# Designing a nanobody against a putative quinol monooxygenase

The target is a putative quinol monooxygenase from Alteromonadaceae, or possibly one domain of it: GRSDAFTRGGFAIMPHATAPLSLMLYVVEKEVSLKKIILSGYIDVPNDQIKLVKSALPKHIELTQQENGCLTFKVTQRTNEPNIFDVYEEFVDKEAFEKHQKRVSNSDWGIASKNALRHYVITEV

The starting nanobody, numbered sequentially rather than by an antibody scheme: QVQLQESGGGLVQPGGSLRLSCAASGTNIEYTPMGWYRQAPGKERELVASISILGTTNYAESVEGRFTISRDNVKNTLYLQMNSLKPEDTAMYYCRDDFSGSWGQGTQVTVSS

A model of the two together, with the target as the first chain:
């Protein structure tokens, strides 16, 4: 929690609990072990669909930044390769990322970008 | 343009096994949510199994424990391993790119004694 009594994924504040400390630490670590999802890379948009993808992009960014658990979301068209859009995303956990993916597939952005080739690196940190 | 080609269907006895394949082009399945769906005659098409870009799988209750979805990112091919097949699994099976909404042509699975 946010109180000093429950901090930081370490031992519980009540050191005199009947449970062994190793069991308590194991349970706490399992329950609070959240890993961010980081996605970076680019999409390669068919030349005849660049205008459509560009027009859908501002709303896509707006909607994504409003999602619970979205920490960072950047999509930028390359100046010298107009078919390439660089993507950088951070989500607080796997659940937030998966909810985002479901929304995107049914969104105006998903429709506009359906033929784009995706080239990503996805990591959990 | 996304194109999906299913194969591996056929006639099998109850309790048998089949492995379906879906060769994809125009998409990188490693970074695409993909699914297997089926449609029996006179019924609605239903989700059988899905795999997210993180590799998270989901299964219809009727096939859980018997079917396994997987992918080969080098071959750009989605698989459905079907074990312990039952007559009620008889259907046309379709691969779908769940991001673009593109469907394959389907492959028939018939489970009959």
């Amino acid at each position: 929690g946010r109180s000093d009594a429950f901090t930081r994924g370490g031992f519980a504040i009540m050191p005199h609990a009947t449970a062994p400390l190793s069991l308590m630490l194991y349970v706490v670590e399992k329950e609070v072990s959240l890993k961010k999802i980081i996605l970076s890379g680019y999409i390669d948009v068919p030349n005849d669909q660049i205008k459509l993808v560009k027009s859908a992009l501002p709303k896509h960014i707006e909607l994504t930044q409003q999602e619970n658990g979205c920490l960072t979301f950047k999509v930028t068209q390359r100046t010298n390769e107009p078919n390439i859009f660089d993507v950088y995303e951070e989500f607080v956990d796997k659940e937030a990322f998966e909810k985002h993916q479901k929304r995107v597939s049914n969104s105006d952005w998903g429709i506009a970008s359906k033929n784009a080739l995706r080239h990503y690196v996805i990591t959990e940190v | 343009q996304v194109q999906l080609q299913e194969s591996g269907g056929g006639l099998v006895q109850p309790g048998g096994s089949l492995r379906l394949s879906c060769a994809a082009s125009g998409t990188n399945i490693e970074y695409t949510p993909m699914g297997w769906y089926r449609q029996a005659p006179g019924k609605e098409r239903e989700l059988v199994a899905s795999i997210s870009i993180l590799g998270t799988t989901n299964y219809a209750e009727s096939v859980e424990g018997r079917f396994t979805i997987s992918r080969d990112n080098v071959k750009n091919t989605l698989y459905l391993q079907m074990n312990s097949l039952k007559p009620e699994d008889t259907a046309m099976y379709y691969c779908r790119d769940d991001f673009s909404g593109s469907w394959g042509q389907g492959t028939q699975v018939t489970v009959s004694s």

All structures and binding outcomes here are computed predictions, and none has been checked by experiment.

## T27Y, N28V and Y31F

What do three more hydrophobic side chains do in the nanobody's CDR1 loop? They are expected to hurt. In the starting design, our first template, T27 hydrogen-bonds to the target's R118, N28 to that residue's backbone, and Y31 to the backbone of target Y120. Valine and phenylalanine cannot make side-chain hydrogen bonds, which may be why the variant finds no reliable pose.

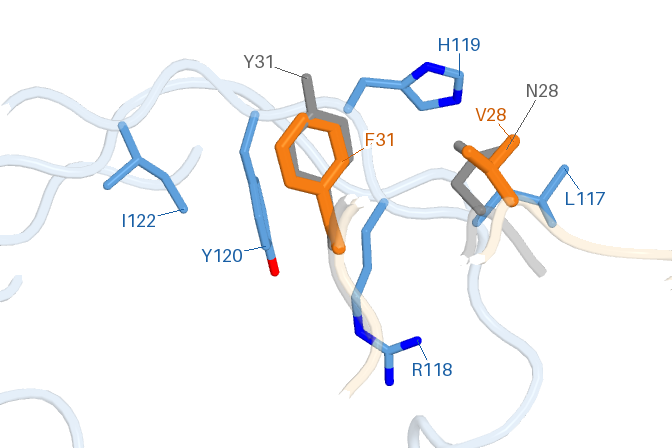
Y31F and N28V near target R118 and Y120, with old side chains in gray, new ones in orange and target residues in blue. Each close-up shows one of several predicted models, with close polar atoms joined by dashes; only those that persist from model to model count as bonds in the text.

## Y31I and T32Q

How does CDR1 take an isoleucine and a glutamine? This variant is a much poorer predicted binder. The template's Y31 rests against target R118 and Y120, while T32 hydrogen-bonds to R118. Isoleucine removes the ring and glutamine moves the polar group farther out, but with no dependable model of the complex, neither can be singled out.

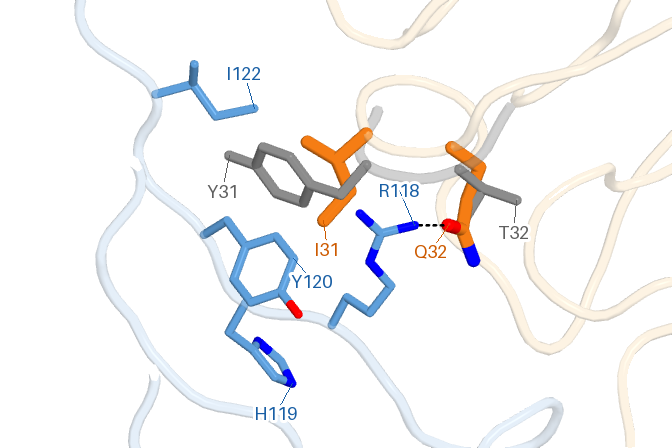
Y31I and T32Q beside target R118, H119 and Y120.

## Y31F, L54Y and T56S

What if Y31F comes with two CDR2 mutations? The predicted binding is far weaker. The template's L54 nestles among target K94, F97, E98 and I122, and T56 hydrogen-bonds to K94 and E98. Serine keeps a hydroxyl, but tyrosine may be too bulky for the leucine's place. The variant's placement is too uncertain to tell.

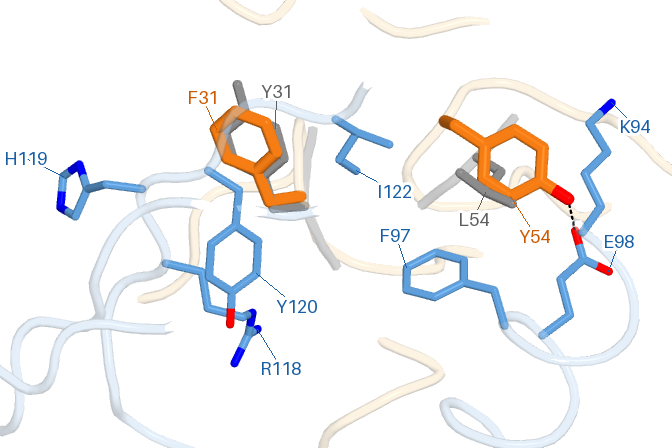
L54Y and Y31F with target K94, F97, E98, R118 and Y120.

## L54D, T56Y and F99Y

Does an aspartate in CDR2 suit the target, together with tyrosines there and in CDR3? The combination is expected to hurt badly, and no convincing complex emerges. L54D would put a negative charge near the target's greasy F97 and acidic E98, a plausible penalty. T56Y enlarges a small hydrogen-bonding residue, and F99Y adds a hydroxyl to a ring lying against target V104, S105, G110, K114 and R118.

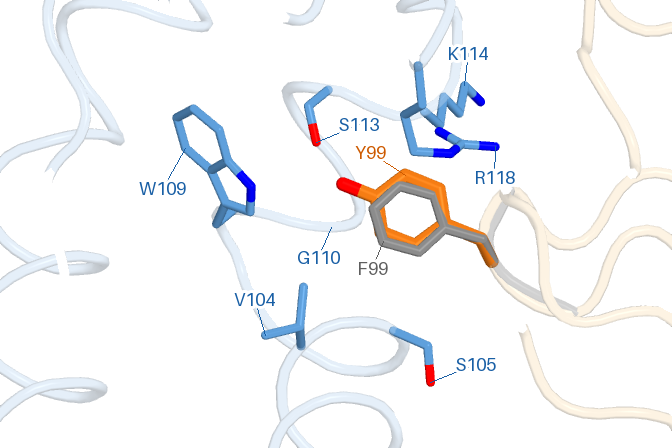
F99Y laid onto the template's pose, near target V104, S105, G110, K114 and R118.

## N28I, G55S and N58K

How about one CDR1 mutation and two in CDR2? The variant is predicted to bind more weakly, without a clear pose. Of the three original residues, only N28 makes a steady contact, its hydrogen bond to the backbone of target R118. Isoleucine's side chain cannot supply that, though replacing G55 could also alter the loop's shape.

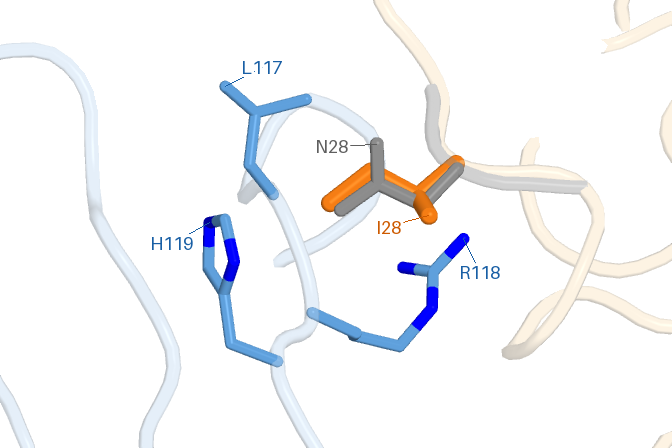
N28I laid onto the template's pose, beside target L117, R118 and H119.

## S52G, I53W and L54Y

Can CDR2 take a glycine followed by two aromatic rings? The result is a far poorer predicted binder. Glycine gives up the hydroxyl through which S52 bonds to target E98. I53 and L54 already sit against target F97 and I122, so two large rings may crowd that surface, although no trustworthy pose shows it.

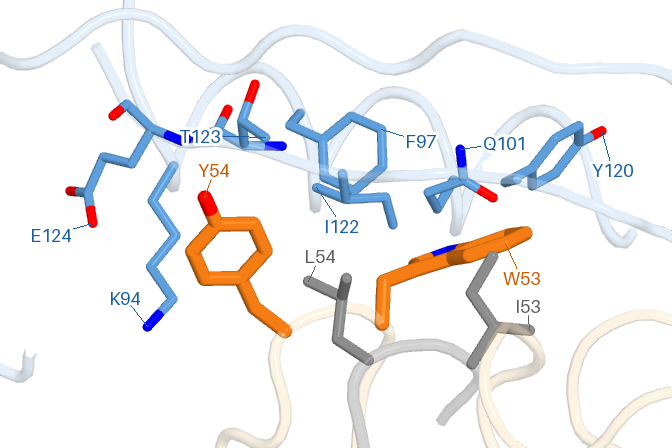
L54Y and I53W near target K94, F97, Q101, Y120 and I122.

## N28Q and I53Y

What comes of a longer amide in CDR1 and a tyrosine in CDR2? The pair is predicted to bind much more weakly and has no settled position. Glutamine may overshoot the target R118 backbone that N28 reaches. Tyrosine, meanwhile, must fit a rigid ring where I53 meets target F97, Q101 and I122. Either could be responsible.

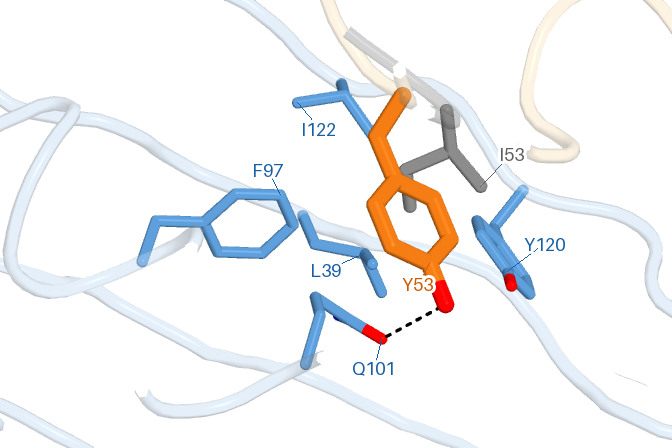
I53Y among target L39, F97, Q101, Y120 and I122.

## T32E, F99S and S100D

What happens with two new acids and a serine across CDR1 and CDR3? They are expected to hurt severely. In the template, T32 bonds to target R118 and S100 touches target K114, so negative charges look complementary. But F99S strips away a broad hydrophobic contact, perhaps costing more than charge can repay. The variant cannot be placed with any certainty.

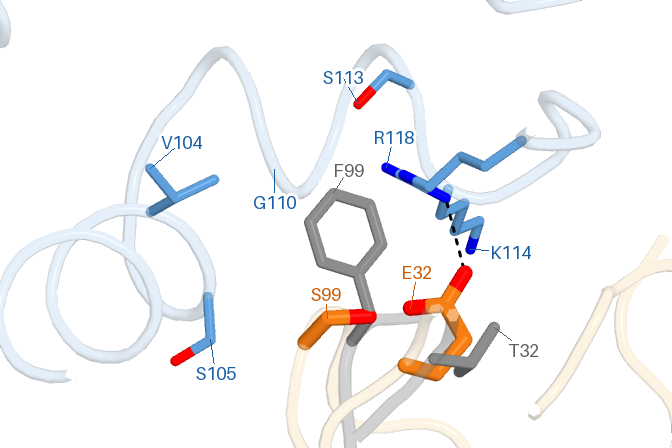
F99S and T32E near target V104, S105, G110, K114 and R118.

## G101R

What does a lone arginine do in CDR3? It is expected to help, and this variant becomes the template. The nanobody's G101 has no lasting contact, whereas R101 hydrogen-bonds to the backbone of target S105 and leans on target I111. Arginine's long stem and polar tip suit those two jobs. The gain comes even though Y31's backbone and T32 lose their bonds to target R118, and F99 leaves target K114.

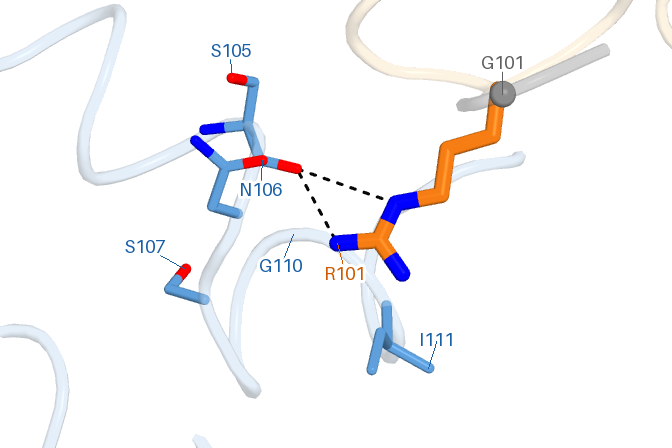
G101R beside target S105, N106, G110 and I111.

## T32W

How does the new template respond to tryptophan in CDR1? Its predicted binding becomes far weaker. T32 no longer holds a steady contact, so lost bonds do not explain this. The large ring may clash with its present neighbors, but the complex is too uncertain to confirm that.

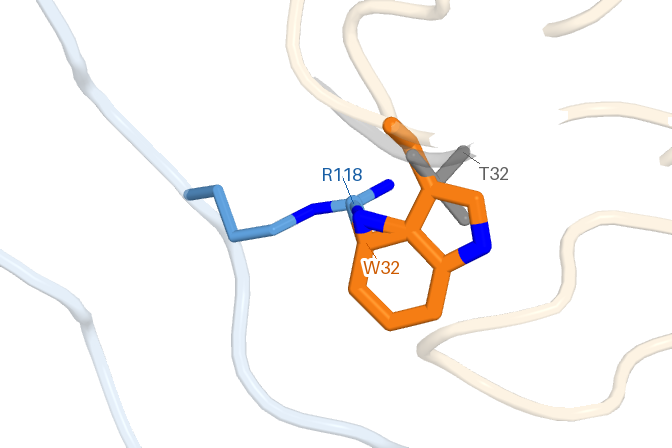
T32W beside target R118.

## G26D and T56L

What about an aspartate in CDR1 with a leucine in CDR2? This is a much poorer predicted binder, lacking a credible pose. The template's G26 only grazes target L117, while T56 hydrogen-bonds to target E98. Leucine would replace that hydroxyl with hydrocarbon beside a charge, a likely cost, though G26D may contribute.

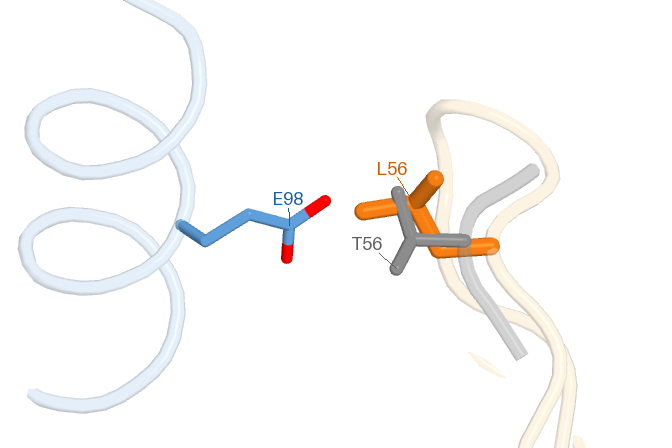
T56L beside target E98.

## Y31L, T56N and R101F

How does one mutation in each loop play out? The variant is predicted to bind far more weakly and does not dock reliably. The nanobody's R101F forfeits the hydrogen bond to target S105, Y31L removes the ring from target R118 and Y120, and T56N changes the group facing target E98. Their separate effects are unknown.

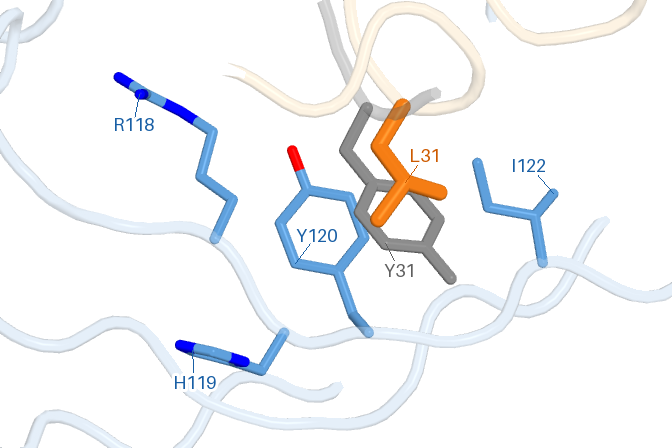
Y31L near target R118, H119, Y120 and I122.

## S52T and I53M

What do threonine and methionine bring to CDR2? Together they make a better predicted binder, and both join R101 in the template. T52 keeps serine's hydrogen bond to target E98 and now also presses against it. M53 retains isoleucine's contact with target Q101 and extends to Y120, perhaps because a flexible chain can follow the surface. Elsewhere, F99 picks up target Q101 and L54 lets go of E98. The credit belongs to the pair.

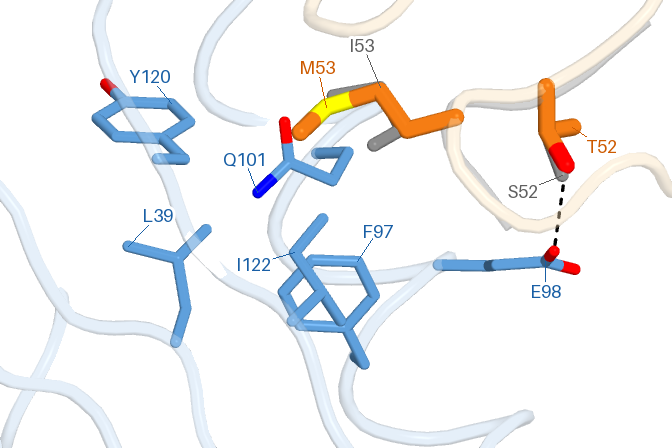
I53M and S52T with target F97, E98, Q101 and Y120.

## E30R and T32W

Does reversing a CDR1 charge alongside the tryptophan change things? The pair is expected to hurt a great deal, and no stable placement appears. Neither E30 nor T32 contacts the target steadily in the template, so the contacts offer no explanation.

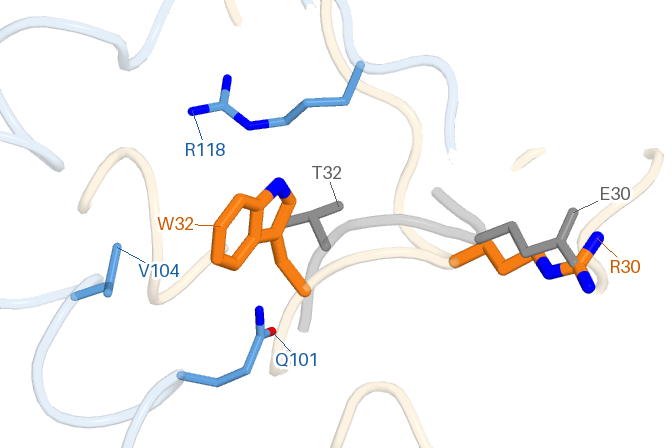
T32W and E30R near target Q101, V104 and R118.

## T32W with the current CDR2

And T32W alone, now that the template carries T52 and M53? It is again predicted to bind much more weakly, with no reliable pose. The tryptophan is therefore damaging here even without E30R, although the threonine it replaces has no firm contact to lose.

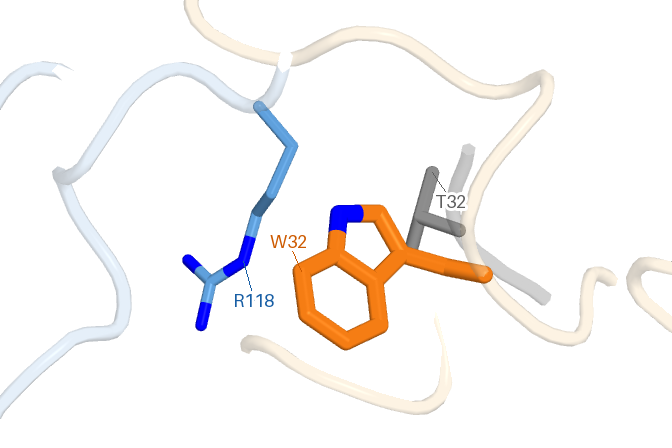
T32W next to target R118.

## T32W and F99M

What if the tryptophan is paired with methionine in CDR3? Predicted binding is about level with the template, which stays as it is. W32 now lies against target Q101, V104 and R118 and hydrogen-bonds to S105. That is largely where F99 sat, and M99 touches just target G110 and R118. The nanobody's P33 and Y31 backbone also engage target Q101, and M53 reaches target L39.

Only F99M separates this variant from the previous one, which suggests that the two rings compete for space and methionine makes room.

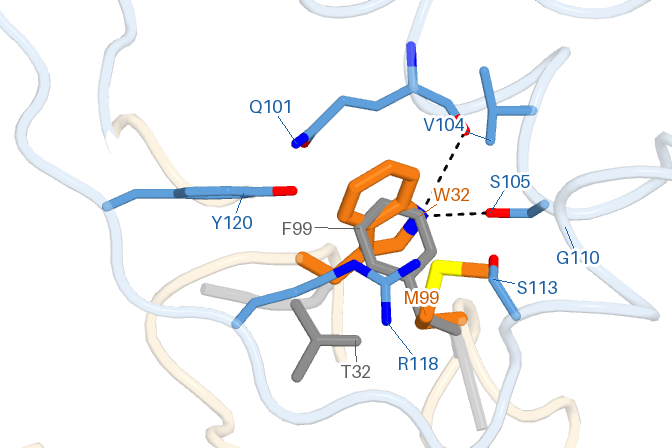
F99M and T32W among target Q101, V104, S105, G110 and R118.

## Y31S, T32W and F99M

What happens when a serine at position 31 joins that pair? This variant is predicted to bind more tightly than the template, and all three mutations are kept. S31 gives up tyrosine's contacts with target R118 and Y120, and bonds to target Q101 through its backbone. W32 takes F99's place as before and now reaches target Y120 too, with M99 against G110 and R118. P33 meets target Q101, and M53 adds target L39 and F97.

Since the pair alone is neutral, Y31S makes the difference in this setting, probably by letting the tryptophan settle against Y120.

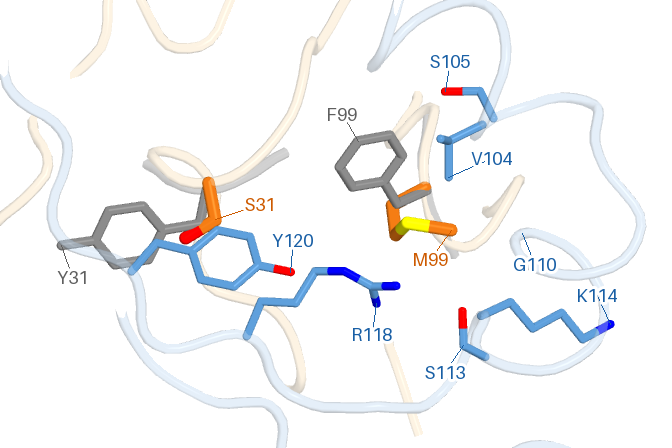
F99M and Y31S near target V104, S105, G110, R118 and Y120.

## The resulting design

The best design carries Y31S, T32W, S52T, I53M, F99M and G101R. It is a far better predicted binder than the start, with a confidently modelled interface: QVQLQESGGGLVQPGGSLRLSCAASGTNIESWPMGWYRQAPGKERELVASITMLGTTNYAESVEGRFTISRDNVKNTLYLQMNSLKPEDTAMYYCRDDMSRSWGQGTQVTVSS

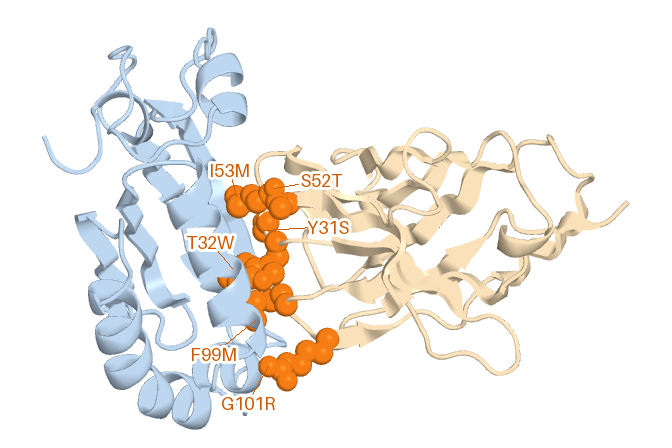
The final complex, with the target in pale blue, the nanobody in pale orange and the changed side chains as orange spheres.

## What this target wants

The predictions favor one large aromatic over target Q101, V104, R118 and Y120, with room around it. The nanobody's W32 fills that role and bonds to target S105, ideally with a small S31 and a flexible M99 beside it. Avoid combining W32 with F99.

In CDR2, they favor the aliphatic M53 and L54 against the hydrophobic patch formed by target I37, L39, F97 and I122. Small hydroxyl side chains flank them, T52 bonding to target E98 and T56 to K94 and E98. Variants with aromatics at 53 or 54, an acid at 54, or a replacement for T56 all fare poorly, though always alongside other mutations.

Finally, the predictions favor polar side chains that reach the target's backbone: the nanobody's N28 to R118, and its R101 to S105. Every variant that replaces either is a poorer predicted binder, again in combination, so both are best kept.